Interviewer: The target is a group II intron maturase-specific domain-containing protein from Eubacteriales, possibly just one domain of it. Its site is mostly helical, with some loop residues, and the binder is a nanobody.

Target sequence: MKKMKAEVKRNVNRRSLLVAKEEDLIKNLNPKITGWKNYYSTKRNEKWMQALDWYIICTFTRWYNKKHQRCNRMSKVGFVRNSIYEKGLKKMARA

Starting nanobody: EVQLVESGGGVVQPGGSLRLSCVASRISDSTFVMAWYRQTPGNQRDWLATIIGMRFELYADSVKGRFTVSRDNAKNTVYLQMNSLRPEDTALYYCRDFMTDYWGQGTLVTVSS

Computed backbone of the complex, before any changes:
Amino acid sequence: MKKMKAEVKRNVNRRSLLVAKEEDLIKNLNPKITGWKNYYSTKRNEKWMQALDWYIICTFTRWYNKKHQRCNRMSKVGFVRNSIYEKGLKKMARA
Amino acid sequence: EVQLVESGGGVVQPGGSLRLSCVASRISDSTFVMAWYRQTPGNQRDWLATIIGMRFELYADSVKGRFTVSRDNAKNTVYLQMNSLRPEDTALYYCRDFMTDYWGQGTLVTVSS
């Protein structure tokens, strides 16, 4: 869990990534999500998978709001969630 | 329908501590992600902390190290432990259910010397 949390932050929510396109962040993160899903899908329950998905959503939301200079770093979470999945972000959870 | 009730607010001196509670009417998938916000008059609600299941806690930079979010699913309750309180922490504090657009009624915290 701690390693995956750190890897998500490294690939999304860094100052150097504020100039990146959302699509490029997703492209770089998806292989890691696929690897985690393959390794953990028979070892962890669905709530565990859902929690990591929400952590990823929240991390993209903080990045998005920093990129757009919004003080509330967790605003527009619904919009960001829809945007990253529409652009092909992989899920840990089966649904 | 989920109803959220905040409690635990009050008046404290700078440097003091308070623990806020947010009680949900039932445990459901809609309470899987819970968050704390605060609001001062004339301003938008500021995000403070998020708890995701029993796995992750996220904090705004302004409160990291001073505030801790936690939950007790047996009691359908989410907590915000606030330590090292400052006058700028004076606000109306809300909990929110991320999965539905529900807000609690708020609980007032006043930090004054």

How do they meet?

Designer: The structures and every rise or fall in binding are computed, with no measurement to confirm them. Numbering runs sequentially along each chain, without an antibody scheme. The binder's Phe32 and Val33 in CDR1, Ile52 in CDR2 and Met99 in CDR3 gather around target Trp54. Binder Phe56 and Phe98 cover further, largely hydrophobic patches. Each trial is compared with the reference, the best design so far.

Interviewer: What happens with binder Tyr59 to Asn, in CDR2?

Designer: Computed binding goes down sharply. The backbone hydrogen bond to target Arg62 survives, while binder Phe32 loses contact with target Lys47. Those small differences don't explain so large a drop.

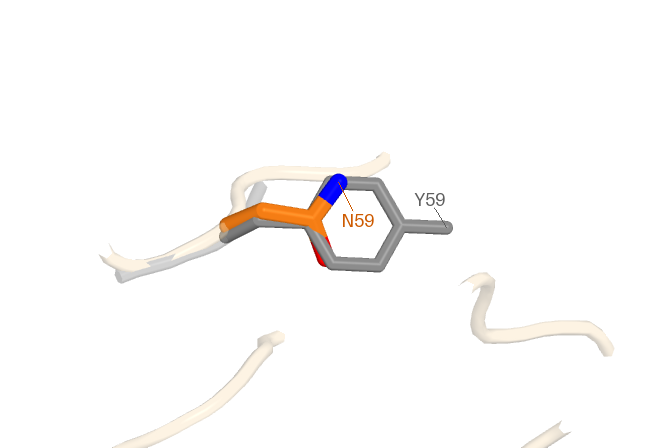
Binder Tyr59 to Asn, with the old side chain gray and the new one orange; target residues, blue in close-ups, are too distant to appear here. Only one of the repeated predictions is pictured each time, with dashes for its possible hydrogen bonds; the discussion ignores those that don't recur across predictions.

Interviewer: And binder Met99 to Ser?

Designer: Predicted binding is much weaker. Methionine lies against target Trp54, and the serine variant has no reliable pose. A short, polar side chain probably cannot cover that indole ring.

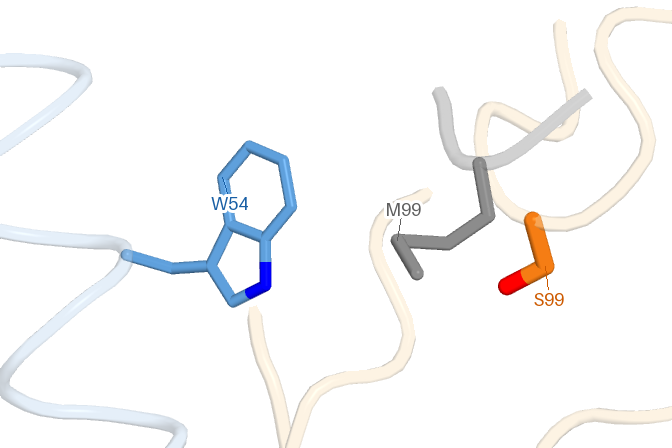
Binder Met99 to Ser, overlaid on the reference pose beside target Trp54.

Interviewer: What about binder Phe32 to Tyr?

Designer: The swap is predicted to impair binding severely. Phenylalanine contacts target Lys47, Gln50, Ala51 and Trp54. An added hydroxyl may be hard to accommodate there, though the variant's placement is too uncertain to tell.

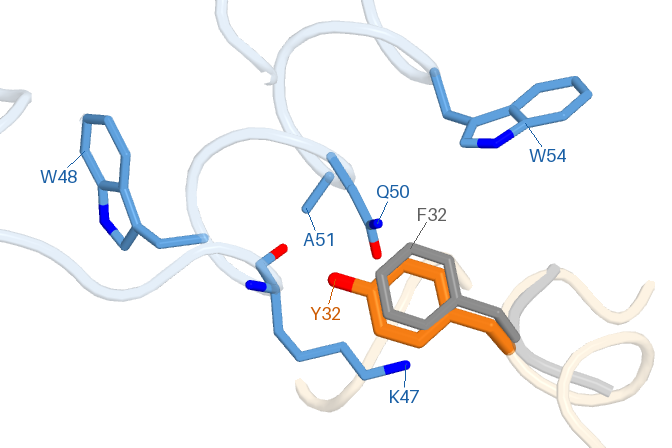
Binder Phe32 to Tyr on the reference pose, with target Lys47, Trp48, Gln50, Ala51 and Trp54.

Interviewer: How does binder Phe98 to Tyr fare, in CDR3?

Designer: Computed binding goes up, and this becomes the reference. The ring keeps target Met74 and Val77 and adds Trp54. Binder framework residue Tyr37 gains a hydrogen bond to the backbone of target Met74, while binder Tyr59 loses its bond to target Arg62. The gains plausibly outweigh that loss.

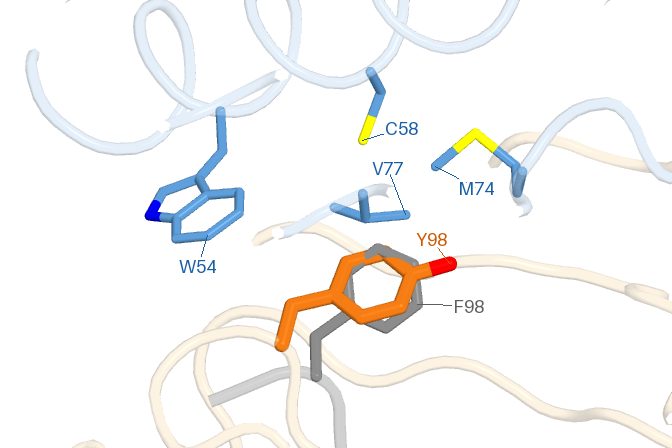
Binder Phe98 to Tyr among target Trp54, Cys58, Met74 and Val77.

Interviewer: Then binder Tyr98 to Thr?

Designer: That variant is predicted to bind far more weakly, and it cannot be placed with confidence. Threonine is probably too short to span target Trp54, Met74 and Val77 as the ring does.

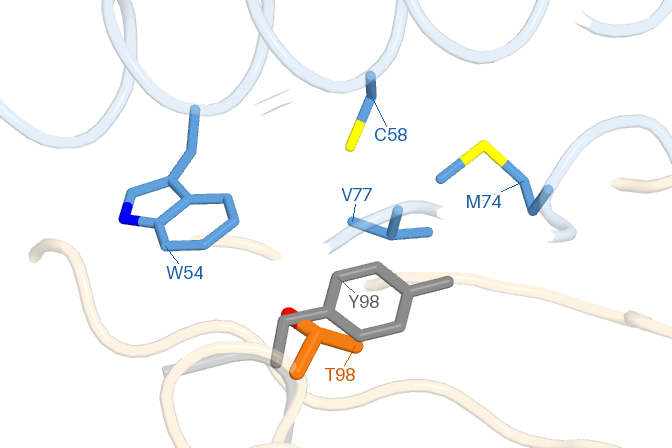
Binder Tyr98 to Thr on the reference pose, with target Trp54, Cys58, Met74 and Val77.

Interviewer: What does binder Phe56 to Gln do, in CDR2?

Designer: It is predicted to diminish binding greatly. Phenylalanine nestles against target Met1, Lys5, Ala51, Leu52 and Tyr55. No dependable pose emerges with glutamine, whose polar amide seems a poor match for this mostly nonpolar patch.

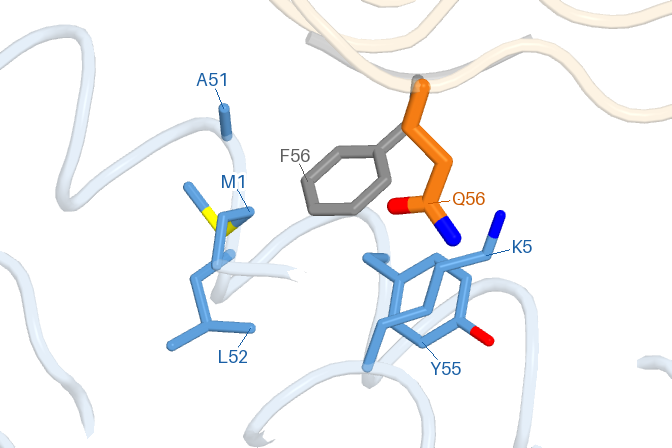
Binder Phe56 to Gln on the reference pose, with target Met1, Lys5, Ala51, Leu52 and Tyr55.

Interviewer: And next door, binder Arg55 to Tyr?

Designer: Predicted binding is stronger, so the reference now carries both Tyr55 and Tyr98. Arginine contacts target Met1 and Ala51; tyrosine keeps both and adds Trp48. Packing between aromatic rings may be the benefit, even though binder Asp29 loses its salt bridge with target Lys47.

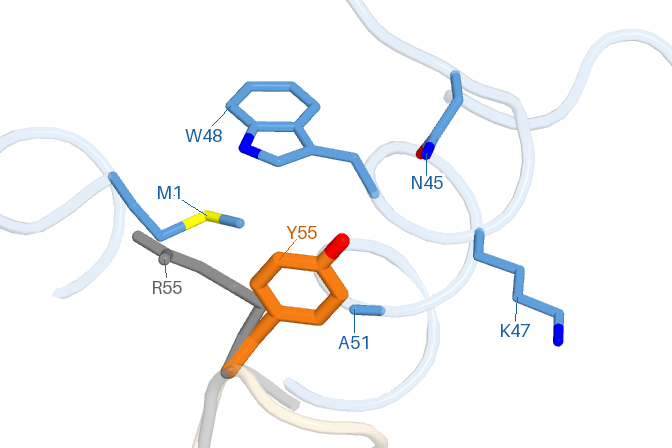
Binder Arg55 to Tyr near target Met1, Asn45, Lys47, Trp48 and Ala51.

Interviewer: What comes of binder Phe32 to Val?

Designer: Computed binding goes down. Where the ring covers target Lys47, Gln50, Ala51 and Trp54, valine only grazes Gln50. Binder Trp47 also loses contact with target Arg62. Being hydrophobic apparently isn't enough without the reach.

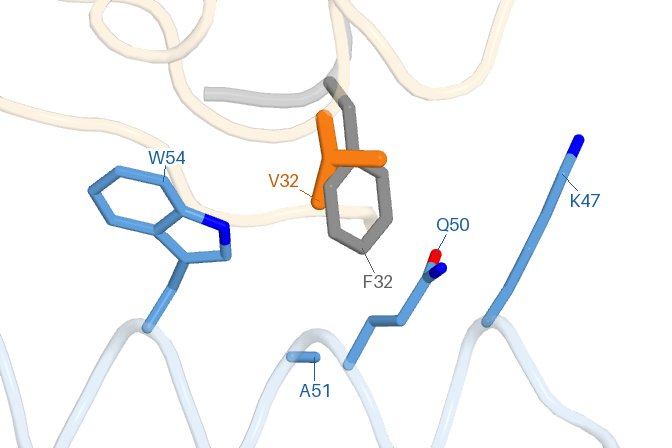
Binder Phe32 to Val beside target Lys47, Gln50, Ala51 and Trp54.

Interviewer: And binder Tyr98 to Gln?

Designer: This swap is predicted to impair binding. In the current reference, tyrosine touches target Trp54, Cys58, Met74 and Val77, and glutamine retains only Val77. Binder Tyr55 picks up target Lys47, but binder Leu58 loses target Cys58. The missing ring surface is the likely cost.

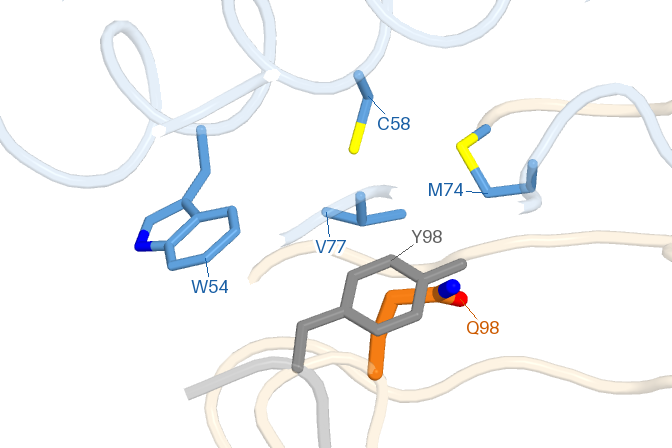
Binder Tyr98 to Gln among target Trp54, Cys58, Met74 and Val77.

Interviewer: How about binder Ile52 to Phe?

Designer: Predicted binding is far weaker, with no trustworthy pose. Isoleucine sits centrally, against target Ala51, Trp54 and Tyr55, where a larger, rigid ring may not fit.

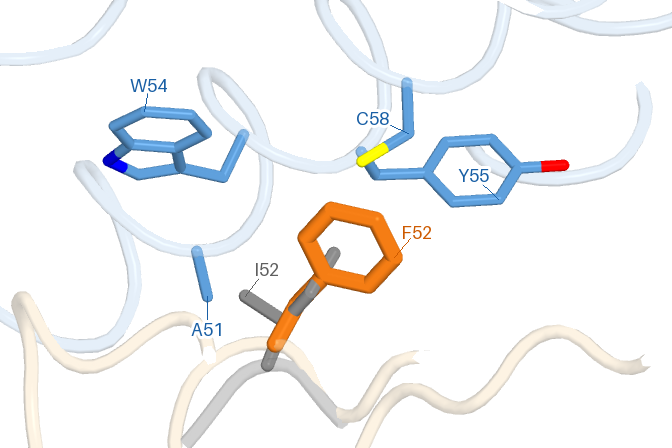
Binder Ile52 to Phe on the reference pose, with target Ala51, Trp54, Tyr55 and Cys58.

Interviewer: What does the trial of binder Phe32 to Ile show?

Designer: The variant is predicted to bind more weakly. Isoleucine merely brushes target Lys47, Gln50 and Trp54 and loses Ala51. As with valine, a branched side chain seems unable to replace the broad, flat ring.

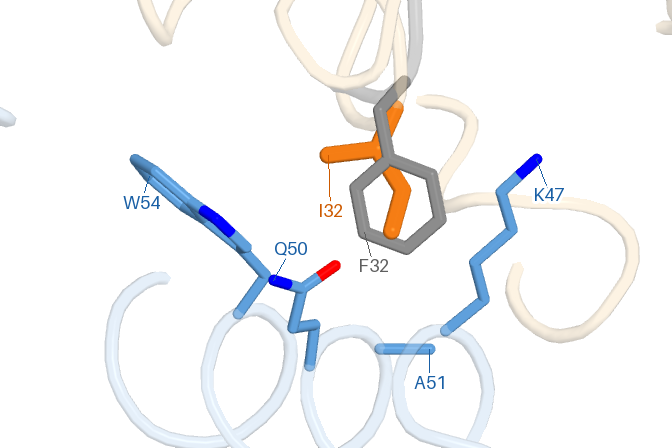
Binder Phe32 to Ile beside target Lys47, Gln50, Ala51 and Trp54.

Interviewer: And binder Tyr59 to Val?

Designer: Computed binding goes down steeply, and the pose is uncertain. Tyrosine hardly reaches target Arg62 here, so contacts don't account for it. Since asparagine is also costly, the ring might support the nanobody's own structure.

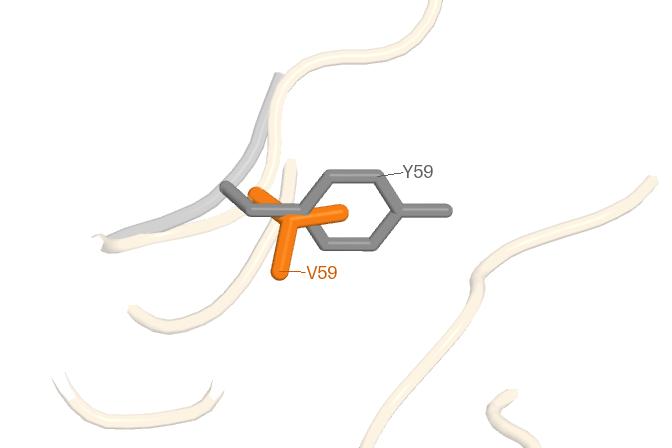
Binder Tyr59 to Val on the reference pose, with no target residue near enough to draw.

Interviewer: What does binder Phe32 to Tyr do in the current reference?

Designer: It is predicted to diminish binding. Tyrosine keeps target Lys47, Gln50 and Ala51 and forms a hydrogen bond to the Lys47 backbone, while binder Asp29 regains its salt bridge. However, the ring leaves target Trp54, suggesting that this packing is worth more than the added polar contacts.

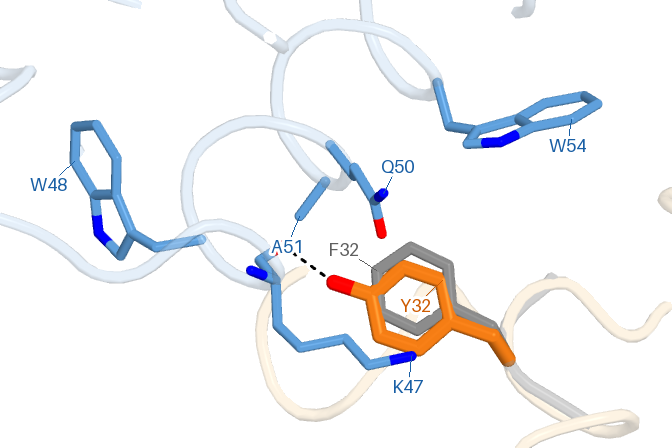
Binder Phe32 to Tyr near target Lys47, Trp48, Gln50, Ala51 and Trp54.

Interviewer: And binder Phe56 to Tyr?

Designer: Predicted binding is much weaker, and no convincing pose remains. The hydroxyl may crowd the patch of target Met1, Lys5, Ala51, Leu52 and Tyr55, or be buried without a partner. Together with glutamine, this points to a dislike of polar groups here.

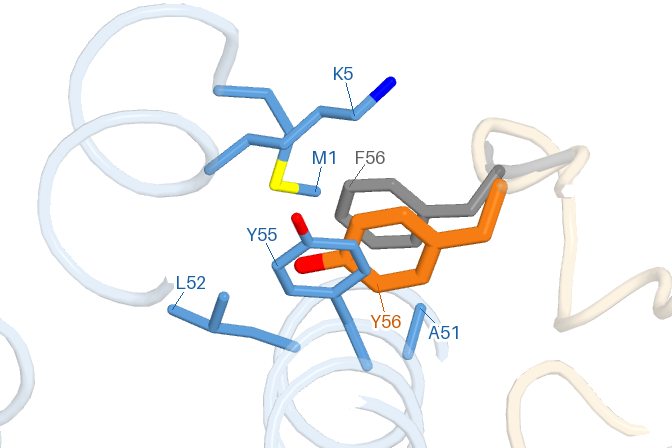
Binder Phe56 to Tyr on the reference pose, with target Met1, Lys5, Ala51, Leu52 and Tyr55.

Interviewer: How does binder Tyr98 to Ile fare?

Designer: Computed binding goes down. Isoleucine holds target Val77 but gives up Trp54, Cys58 and Met74. Binder Tyr37 loses its hydrogen bond, and binder Tyr55 trades target Met1 for Lys47. Isoleucine and glutamine shed the same ring contacts, so shape probably matters beyond polarity.

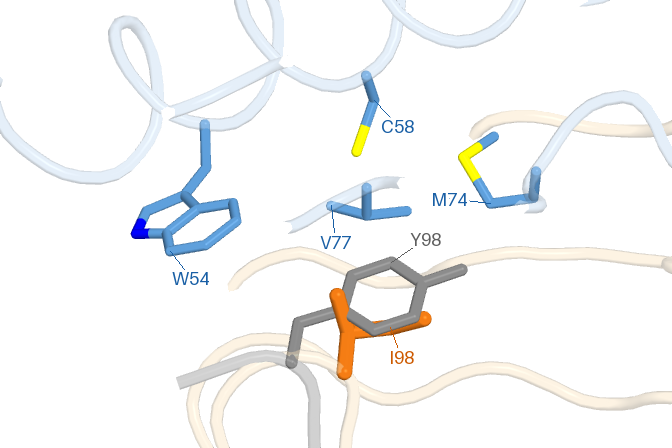
Binder Tyr98 to Ile among target Trp54, Cys58, Met74 and Val77.

Interviewer: And binder Tyr98 to Asp?

Designer: The variant is predicted to bind much more weakly and has no reliable placement. Aspartate removes the ring and would bring a charge to the nonpolar surface of target Trp54, Cys58, Met74 and Val77, probably a double penalty.

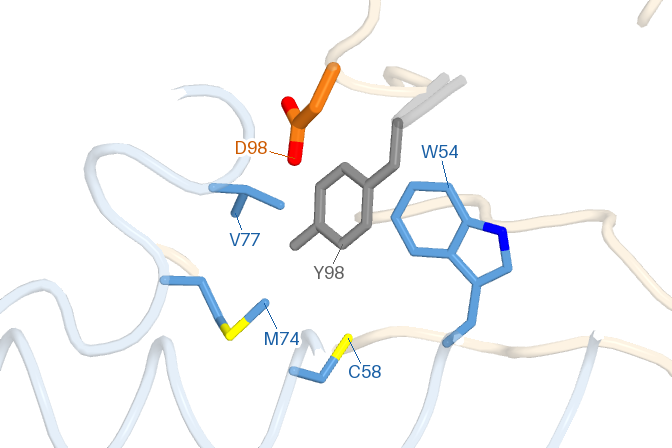
Binder Tyr98 to Asp on the reference pose, with target Trp54, Cys58, Met74 and Val77.

Interviewer: What about binder Ile52 to Glu?

Designer: That swap is predicted to impair binding heavily, leaving the pose unresolved. Taking isoleucine's place against target Ala51, Trp54 and Tyr55 would likely strip water from a carboxylate with little compensation.

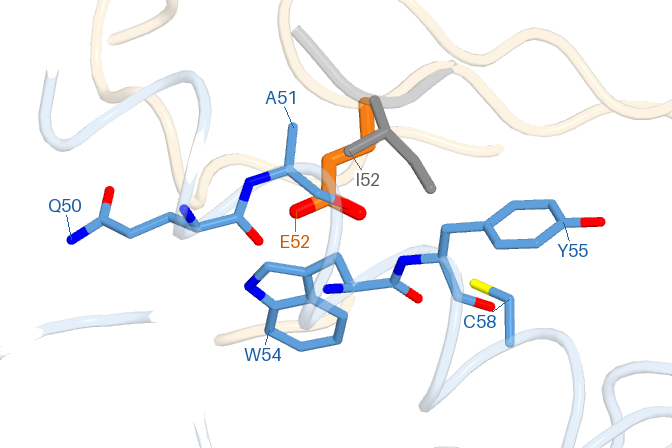
Binder Ile52 to Glu on the reference pose, with target Gln50, Ala51, Trp54, Tyr55 and Cys58.

Interviewer: And binder Thr50 to Trp, in CDR2?

Designer: Predicted binding is far weaker. Threonine just skims target Cys58, whereas tryptophan rests on target Val77. The pose shifts, and binder Phe32 loses target Lys47, Gln50 and Ala51. The added bulk seems to lever the nanobody out of position.

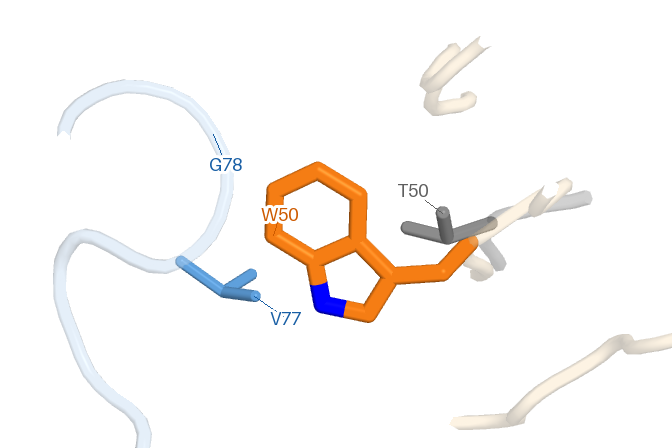
Binder Thr50 to Trp, with the old binder laid onto the new pose near target Val77 and Gly78.

Interviewer: Which design comes out best overall?

Designer: The one carrying Phe98 to Tyr and Arg55 to Tyr. It is predicted to bind far more tightly than the start, and its interface is modelled with confidence.

Final nanobody: EVQLVESGGGVVQPGGSLRLSCVASRISDSTFVMAWYRQTPGNQRDWLATIIGMYFELYADSVKGRFTVSRDNAKNTVYLQMNSLRPEDTALYYCRDYMTDYWGQGTLVTVSS

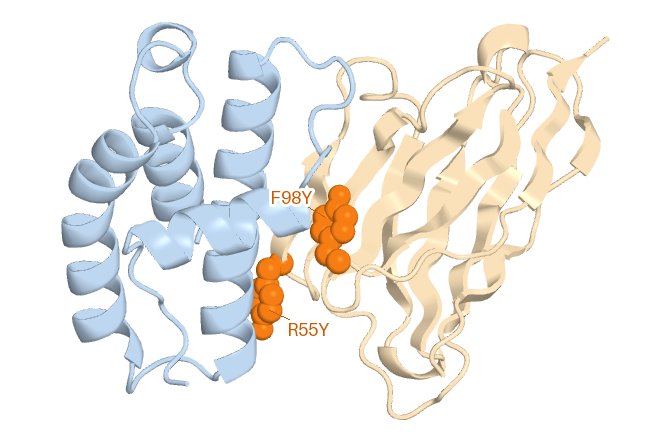
The whole final complex, with the target pale blue, the binder pale orange, and binder Tyr55 and Tyr98 as orange spheres.

Interviewer: What does this target want from a binder?

Designer: The predictions favor closely fitted hydrophobic packing around target Trp54, supplied by binder Phe32, Val33, Ile52, Tyr98 and Met99. Among the side chains tried on the binder, they prefer plain phenylalanine rings at 32 and 56, isoleucine at 52 and methionine's long, nonpolar chain at 99. Tyrosine is favored at 98, spanning target Trp54, Cys58, Met74 and Val77, and at 55, reaching target Trp48. The binder's framework residues Tyr37, Arg45 and Trp47 also meet the target loop from Asn72 to Met74, though no swap tests them.

On the binder, the predictions argue against extra bulk at 50 or 52, negative charge at 52 or 98, hydroxyls on the rings at 32 or 56, and smaller side chains at 32, 56, 98 or 99. They also favor keeping Tyr59 despite its scant contact, and preserving ring packing on target Trp54 even when giving it up brings a hydrogen bond and a salt bridge.